Side-chain changes in a nanobody against a YCII-related protein

The target is a bacterial YCII-related domain-containing protein: MPKYIYIYHGGSKPETEAEQQRVMAAWGAWMEDLGPKLADGGAPVGQSKTVTKDGVSDDGGANPISGYSMVEATDHDEAAKMAAGCPILDDGGTVEIAEILPM

The starting nanobody, numbered sequentially along its chain: EVQVVESGGGLVQPGGSLRLSCAASQFTLGIVALLVGWYRQAPGNQHERVAIIDWRGKTDYPDSVKGRFTISRDNAKNTGYLQMNSLKSEDTAVYYCAAIFVSIPAFDYWGQGTQVTVSS

This is the structural model for those sequences.
Amino acid sequence: MPKYIYIYHGGSKPETEAEQQRVMAAWGAWMEDLGPKLADGGAPVGQSKTVTKDGVSDDGGANPISGYSMVEATDHDEAAKMAAGCPILDDGGTVEIAEILPM
Amino acid sequence: EVQVVESGGGLVQPGGSLRLSCAASQFTLGIVALLVGWYRQAPGNQHERVAIIDWRGKTDYPDSVKGRFTISRDNAKNTGYLQMNSLKSEDTAVYYCAAIFVSIPAFDYWGQGTQVTVSS
């Protein structure tokens, strides 16, 4: 089954215990709905650097990544439909979806 | 208050074993999207991750402890464990349990640590 990377951008860290509980419940429910299709739960990432031929910038440009996951889906449209439930969408973030090409 | 608390540290001779425990309060260690990690810090060093287990039971260890340390979780007791076998003096450190929620951005809860000393 084809693999897709979910690259997260943005999102907001919960500041209160009540928001932490909401975020835990929402992410848990979404990942449970993905079930076996969630190939890698992924990880948050720290601050980006960008390397070009001209040097190194201490940022990820206009839209730095905030984390990733990997899923299995039959095609790109299914991977996008699966991502529509991601809680990050309610927290000011987005999910960028690309196929991980088989090697 | 949401927290994790470590226990089980102590003094042990080289070659000995210890089992550390990580008790969670006000949340369940078995929930989806939660990772349990064990970290250690010796004086003058940065934190080193020594074990992690995800909600599906998948584990990971650095080469320095692989084969000697085993992380596990008992959902009925709401407790994580680190079984440390064949201990060496180099394993002497303060050991911390962390509960990490794999939201984006993530957030985590850390215990205050438990001392492990491996000495003759």

Every structure and every effect on binding described here is computed, and none has been measured.

For the mutant with isoleucine in place of Arg56 and glycine in place of Ile104, the predicted strength of binding shrinks. In the starting design, our parent until something beats it, Arg56 in CDR2 hydrogen bonds to the target backbone at Gly35 and Leu38. Ile104 in CDR3 nestles among target residues including Tyr8, Trp27 and Ile88. Isoleucine cannot supply those bonds, nor glycine that bulk. The mutant has no reliable pose, and either loss could be responsible.

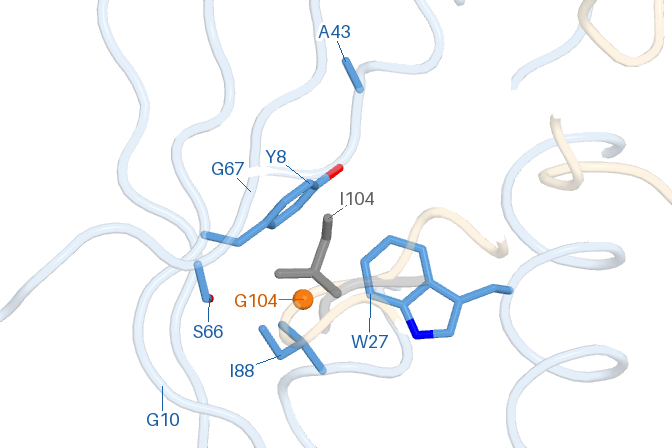
Glycine in place of Ile104 near target Tyr8, Trp27 and Ile88, with the old residue in gray, the new in orange and the target's in blue. Only one of the repeated predictions is pictured each time, with dashes for its possible hydrogen bonds; only those that persist from model to model count as bonds in the text.

When phenylalanine is put in place of both Trp55 and Ile104, contact with the target is expected to weaken. The parent's Trp55, in CDR2, rests against target Met31. Both positions stay hydrophobic, yet the mutant cannot be placed with confidence. A rigid ring may fit poorly where the branched Ile104 sat, though the smaller residue at 55 could also matter.

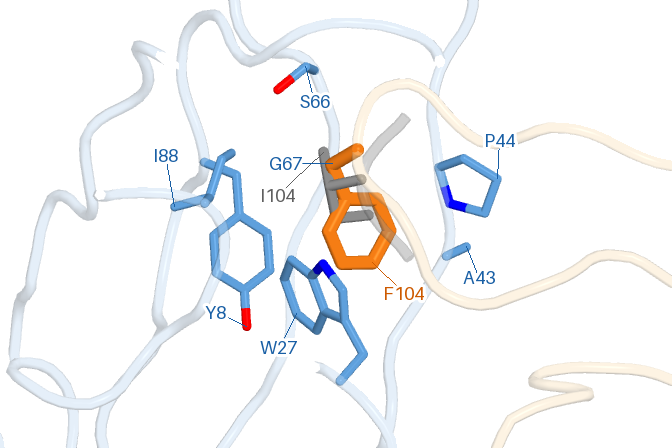
Phenylalanine in place of Ile104, with target Tyr8, Trp27, Pro44 and Ile88.

Tryptophan in place of Phe101: a worse binder, by prediction. This CDR3 phenylalanine lies against Met24 on a target helix, a favorable pairing of aromatic ring and sulfur-bearing side chain. The larger indole may be too much for the space, but there is no trustworthy pose in which to check.

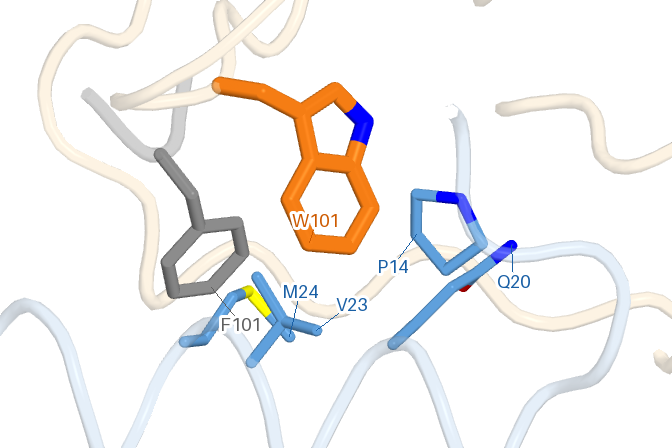
Tryptophan in place of Phe101, with target Pro14, Gln20, Val23 and Met24.

Histidine in place of Val32, together with asparagine in place of Phe107, is modelled as a worse binder. In the parent, Val32 in CDR1 touches target Gly28 and Met31, while Phe107 in CDR3 covers target Pro14, Gln20, Val23 and Met24. Both changes bring polar groups to largely greasy surfaces, which plausibly explains why no convincing pose emerges.

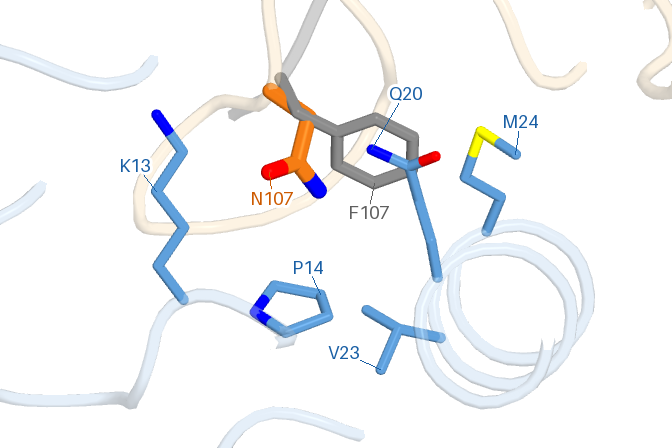
Asparagine in place of Phe107, with target Pro14, Gln20, Val23 and Met24.

With glycine in place of Ala106, the predicted affinity rises sharply. The CDR3 alanine leaned on target Pro44, whereas the glycine hydrogen bonds through its backbone to target Lys13. The nanobody shifts, bringing its Ile31 against target Ala25 and its Leu34 against target Met31 and Gly41, while its Val32, Ile104 and Pro105 give up some packing. Glycine probably lets the loop adopt a shape that a side chain hinders. This mutant becomes the parent.

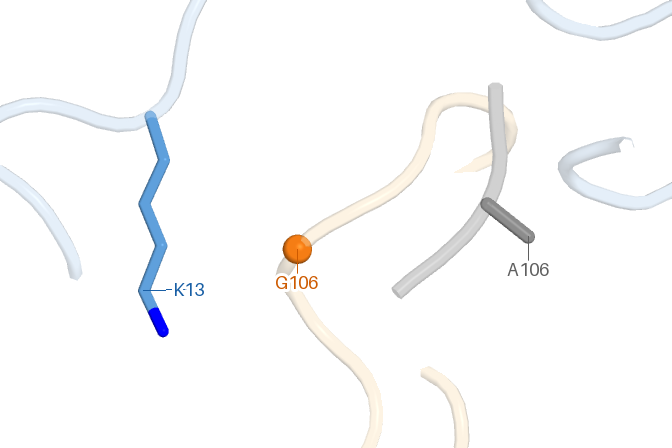
Glycine in place of Ala106 beside target Lys13, with the old binder laid onto the new pose.

For the mutant with histidine in place of Trp55 and methionine in place of Arg56, the computed strength of binding shrinks greatly. In the new parent, Trp55 sits against target Leu38, and Arg56 still bonds to the backbone of target Gly35 and Leu38. Histidine only grazes target Gly41, and methionine, whose side chain has no hydrogen bond donor, finds no lasting partner. CDR2 appears to lose its hold on this stretch.

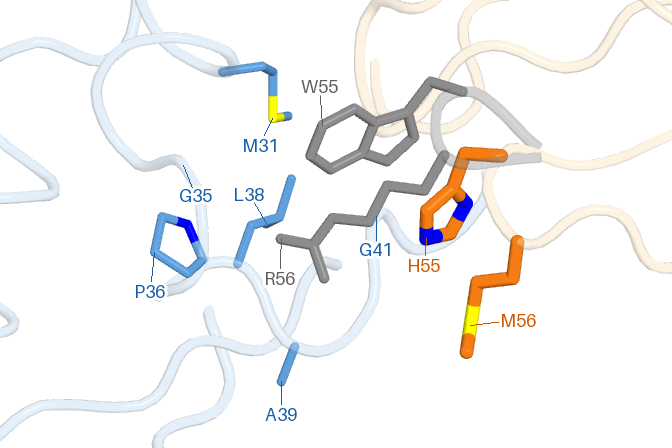
Histidine in place of Trp55 and methionine in place of Arg56, with target Gly35, Leu38 and Gly41.

When glycine is put in place of both Ser103 and Ile104, contact with the target is expected to weaken severely. Ser103 touches target Tyr8, Trp27 and Ala43 and bonds to the backbone of Gly41, while Ile104 meets target Tyr8, Gly11, Trp27 and Ser66. The glycines merely skim this surface, and the pose moves. The loop tip probably has too little bulk left to cover the target's aromatic rings.

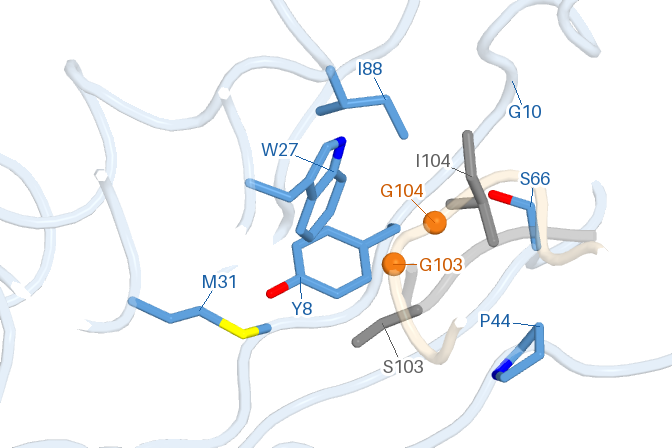
Glycine in place of Ser103 and Ile104, with target Tyr8, Trp27, Pro44 and Ser66.

Leucine in place of Phe101: a much worse binder in the prediction. Leucine reaches target Met24 just as the ring did, but the binder's Ile104 loses touch with target Tyr8. Position 101 may help set the shape of CDR3 in this parent, although the contacts hardly account for so large a drop.

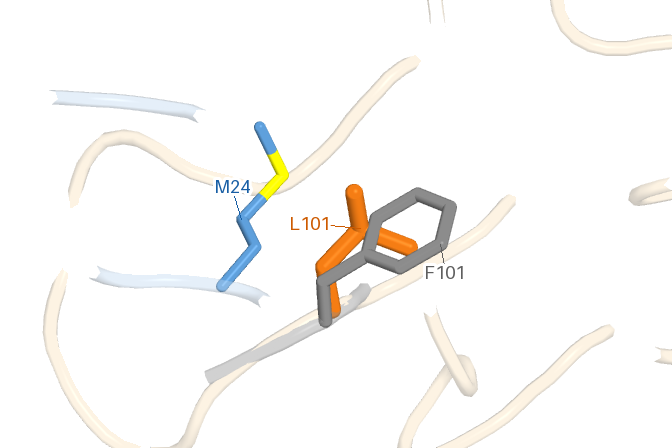
Leucine in place of Phe101, beside target Met24.

Glycine in place of Gln26, along with threonine in place of Ile31, comes out as a predicted loss in binding. Both lie in CDR1. The backbone hydrogen bond from position 26 to target Gln21 survives, as it needs no side chain. Ile31, however, lay across target Gln21, Met24 and Ala25, and threonine only brushes Met24. The pose shifts and the binder's Leu34 leaves target Met31 and Gly41. New contacts, including a bond from binder Tyr109 to target Gln20, apparently fail to compensate.

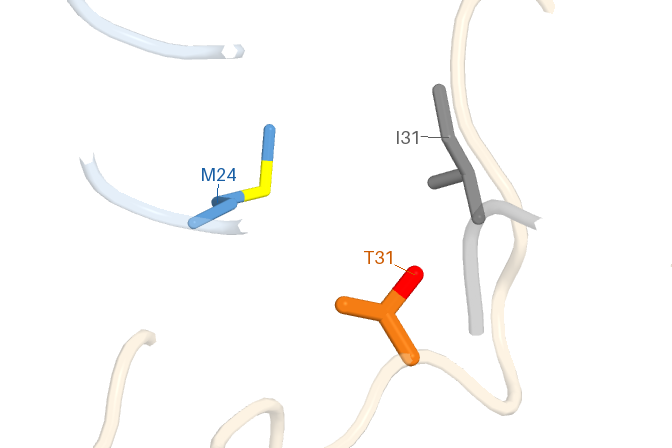
Threonine in place of Ile31 beside target Met24, with the old binder laid onto the new pose.

With phenylalanine in place of Leu34 and tyrosine in place of Phe101, the modelled affinity holds about steady. The new CDR1 ring keeps leucine's contacts with target Met31 and Gly41 and adds Gly42. Tyrosine stays on target Met24, though the binder's Ile31 slips off it. The new side chains seem to do much the same work as the old, and the parent is kept.

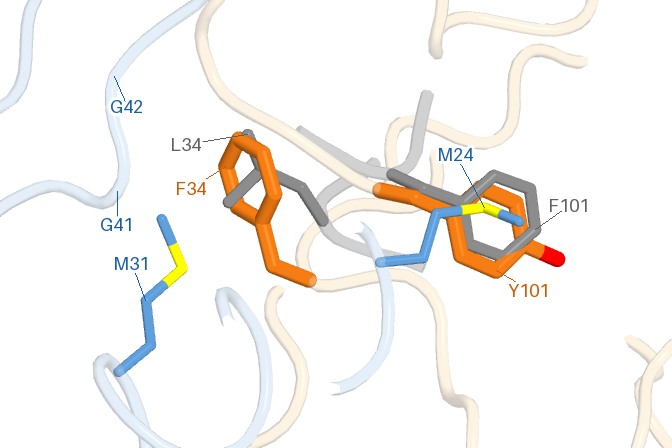
Phenylalanine in place of Leu34 and tyrosine in place of Phe101, with target Met24, Met31, Gly41 and Gly42.

For the mutant with isoleucine in place of Val102 and tryptophan in place of Gly106, predicted binding strength shrinks steeply. Position 102 in CDR3 leaves target Met24 and Trp27 for Gly41 and a bond between its backbone and that of Ala43. Tryptophan spreads over the target loop from Gly11 to Pro14, but glycine's bond to Lys13 disappears. The added surface may be poor payment for that bond and the loop's freedom, though the two changes cannot be separated.

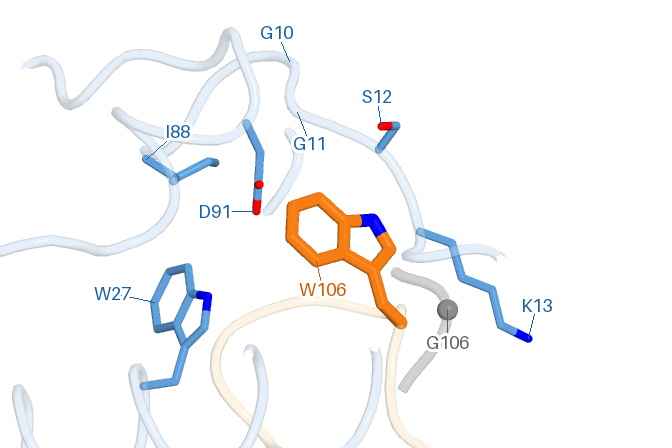
Tryptophan in place of Gly106, with target Gly11, Ser12, Lys13 and Trp27.

When glycine alone is put in place of Ser103, contact with the target is predicted to weaken. Serine's bond to the backbone of target Gly41 goes, and its packing against Tyr8 and Trp27 fades to a light touch. The nanobody resettles, its Phe101 reaching target Trp27 while its Ile31 and Leu34 lose contacts. In this parent, nothing seems to make up for the missing serine.

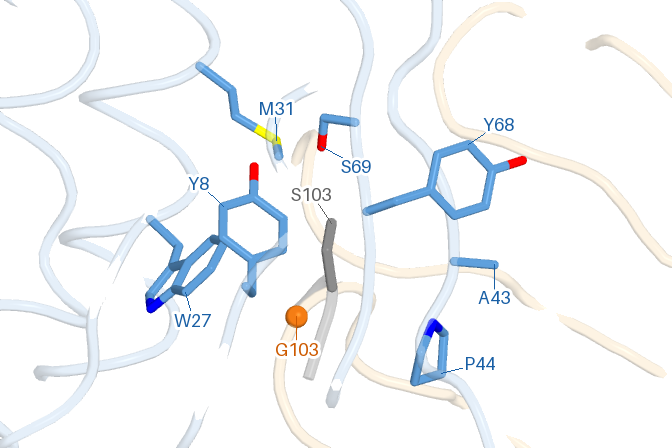
Glycine in place of Ser103, with target Tyr8, Trp27, Met31 and Ala43.

Serine in place of Pro105: a far worse binder, as computed. Proline rests against target Pro44 and Ser66, and its ring restricts the CDR3 backbone right beside the flexible Gly106. Serine offers neither the same nonpolar surface nor the stiffness, and either loss may be why the mutant's placement is uncertain.

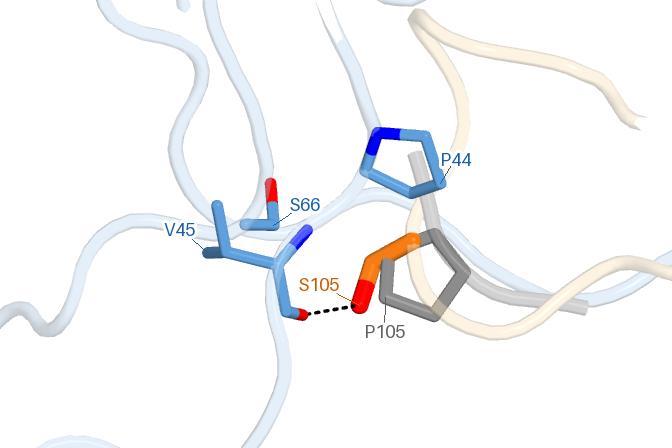
Serine in place of Pro105, with target Pro44, Val45 and Ser66.

Asparagine in place of Ile31, paired with glycine in place of Ser103, is modelled as a better binder. Asparagine trades isoleucine's packing along the helix for a hydrogen bond to the backbone of target Met24, and the Gly103 backbone bonds to target Ser66. The binder's Val32 gains target Met31 and Glu32 and its Ala33 gains Trp27, while its Leu34 leaves Met31 and Gly41. The same glycine alone hurt this parent, so asparagine turns the result around, perhaps by seating CDR1 in a way that suits the altered CDR3. Asparagine alone is untested. This mutant becomes the parent.

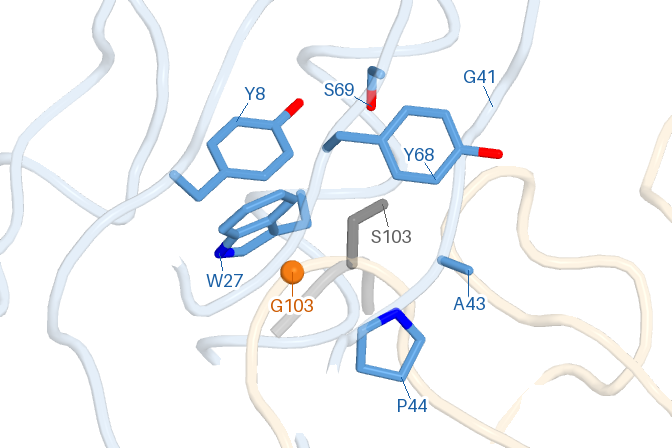
Glycine in place of Ser103, with target Tyr8, Trp27, Gly41 and Ala43.

With valine in place of Phe27 and arginine in place of Tyr109, the expected affinity falls a long way. The CDR1 valine still touches target Met24. Tyr109, at the end of CDR3, both bonded to target Gln20 and lay against Met24, whereas arginine scarcely reaches Gln20 and brings a positive charge near target Lys13. The binder's framework Val2 also loses its hold on target Glu17 and Gln21, though its Glu1 picks up a backbone bond to Glu17. Losing tyrosine's double role is a plausible cause, but the valine may contribute.

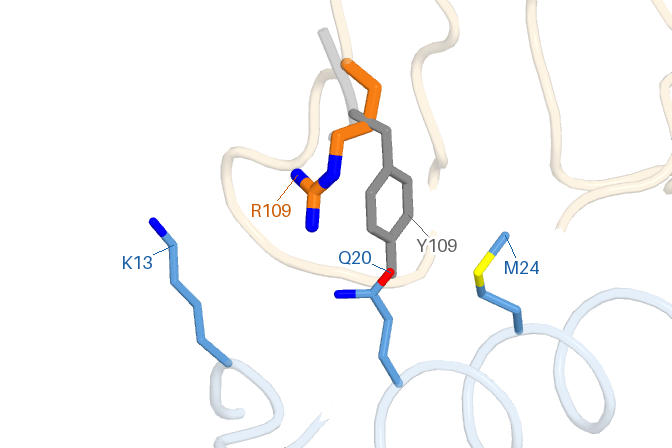
Arginine in place of Tyr109, with target Lys13, Gln20 and Met24.

For the mutant with tyrosine in place of Trp55 and leucine in place of Phe101, the predicted strength of binding grows. Tryptophan lay against target Leu38, Asp40 and Gly41. Tyrosine keeps the Leu38 contact and adds a hydrogen bond to that residue's backbone. Phe101 now touches target Trp27 as well as Met24, and leucine retains only Trp27. Leucine was very costly in an earlier parent, so either its changed surroundings suit it or tyrosine outweighs the cost. Both changes are kept.

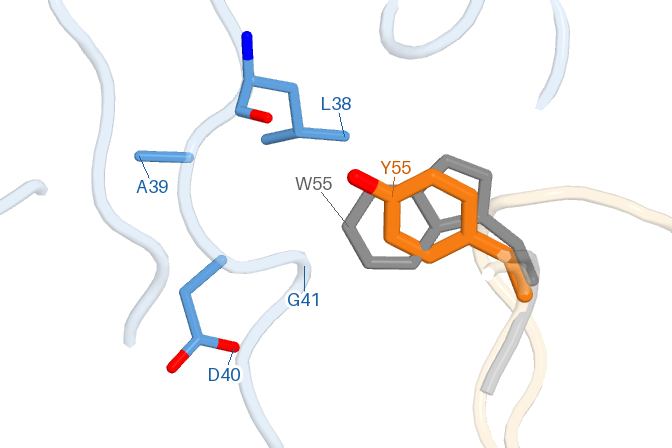
Tyrosine in place of Trp55, with target Leu38, Ala39, Asp40 and Gly41.

That mutant is the best of the series. It differs from the start by Asn31, Tyr55, Leu101, Gly103 and Gly106, has a confidently modelled interface, and is predicted to bind far better.

Its sequence: EVQVVESGGGLVQPGGSLRLSCAASQFTLGNVALLVGWYRQAPGNQHERVAIIDYRGKTDYPDSVKGRFTISRDNAKNTGYLQMNSLKSEDTAVYYCAAILVGIPGFDYWGQGTQVTVSS

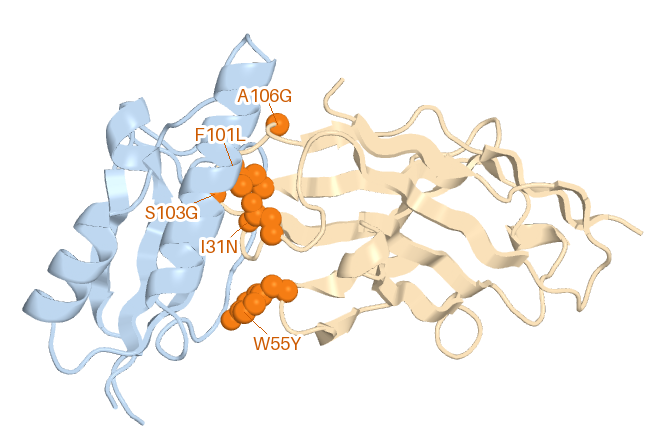
The whole final complex, with the target in pale blue, the binder in pale orange and the side chains that differ from the start as orange spheres.

The predictions favor a binder that covers the target's Met24, Trp27 and Met31 with nonpolar side chains, largely from CDR3. In the best design, binder Leu101, Val102 and Ile104 gather around target Trp27, Pro105 rests on target Ser66, and Phe107 spans target Pro14, Val23 and Met24. Glycine at binder position 106 is the clearest single gain, probably because it frees the loop.

Around that core, the predictions favor side chains that can hydrogen bond, especially to the target's backbone: binder Asn31 to Met24, Tyr55 to Leu38 and Arg56 to Ala39. Binder Tyr109 adds a bond to target Gln20 while keeping its ring on Met24.

They disfavor tryptophan at binder position 101 and serine at 105. On the weaker evidence of paired changes, they also disfavor glycine or phenylalanine at 104, bulk at 106, a small polar residue at 107, arginine at 109 and nonpolar residues at 56. Glycine at 103 and leucine at 101 depend on their company: each lowers predicted binding as a lone change, and is favored only alongside the partners it has here.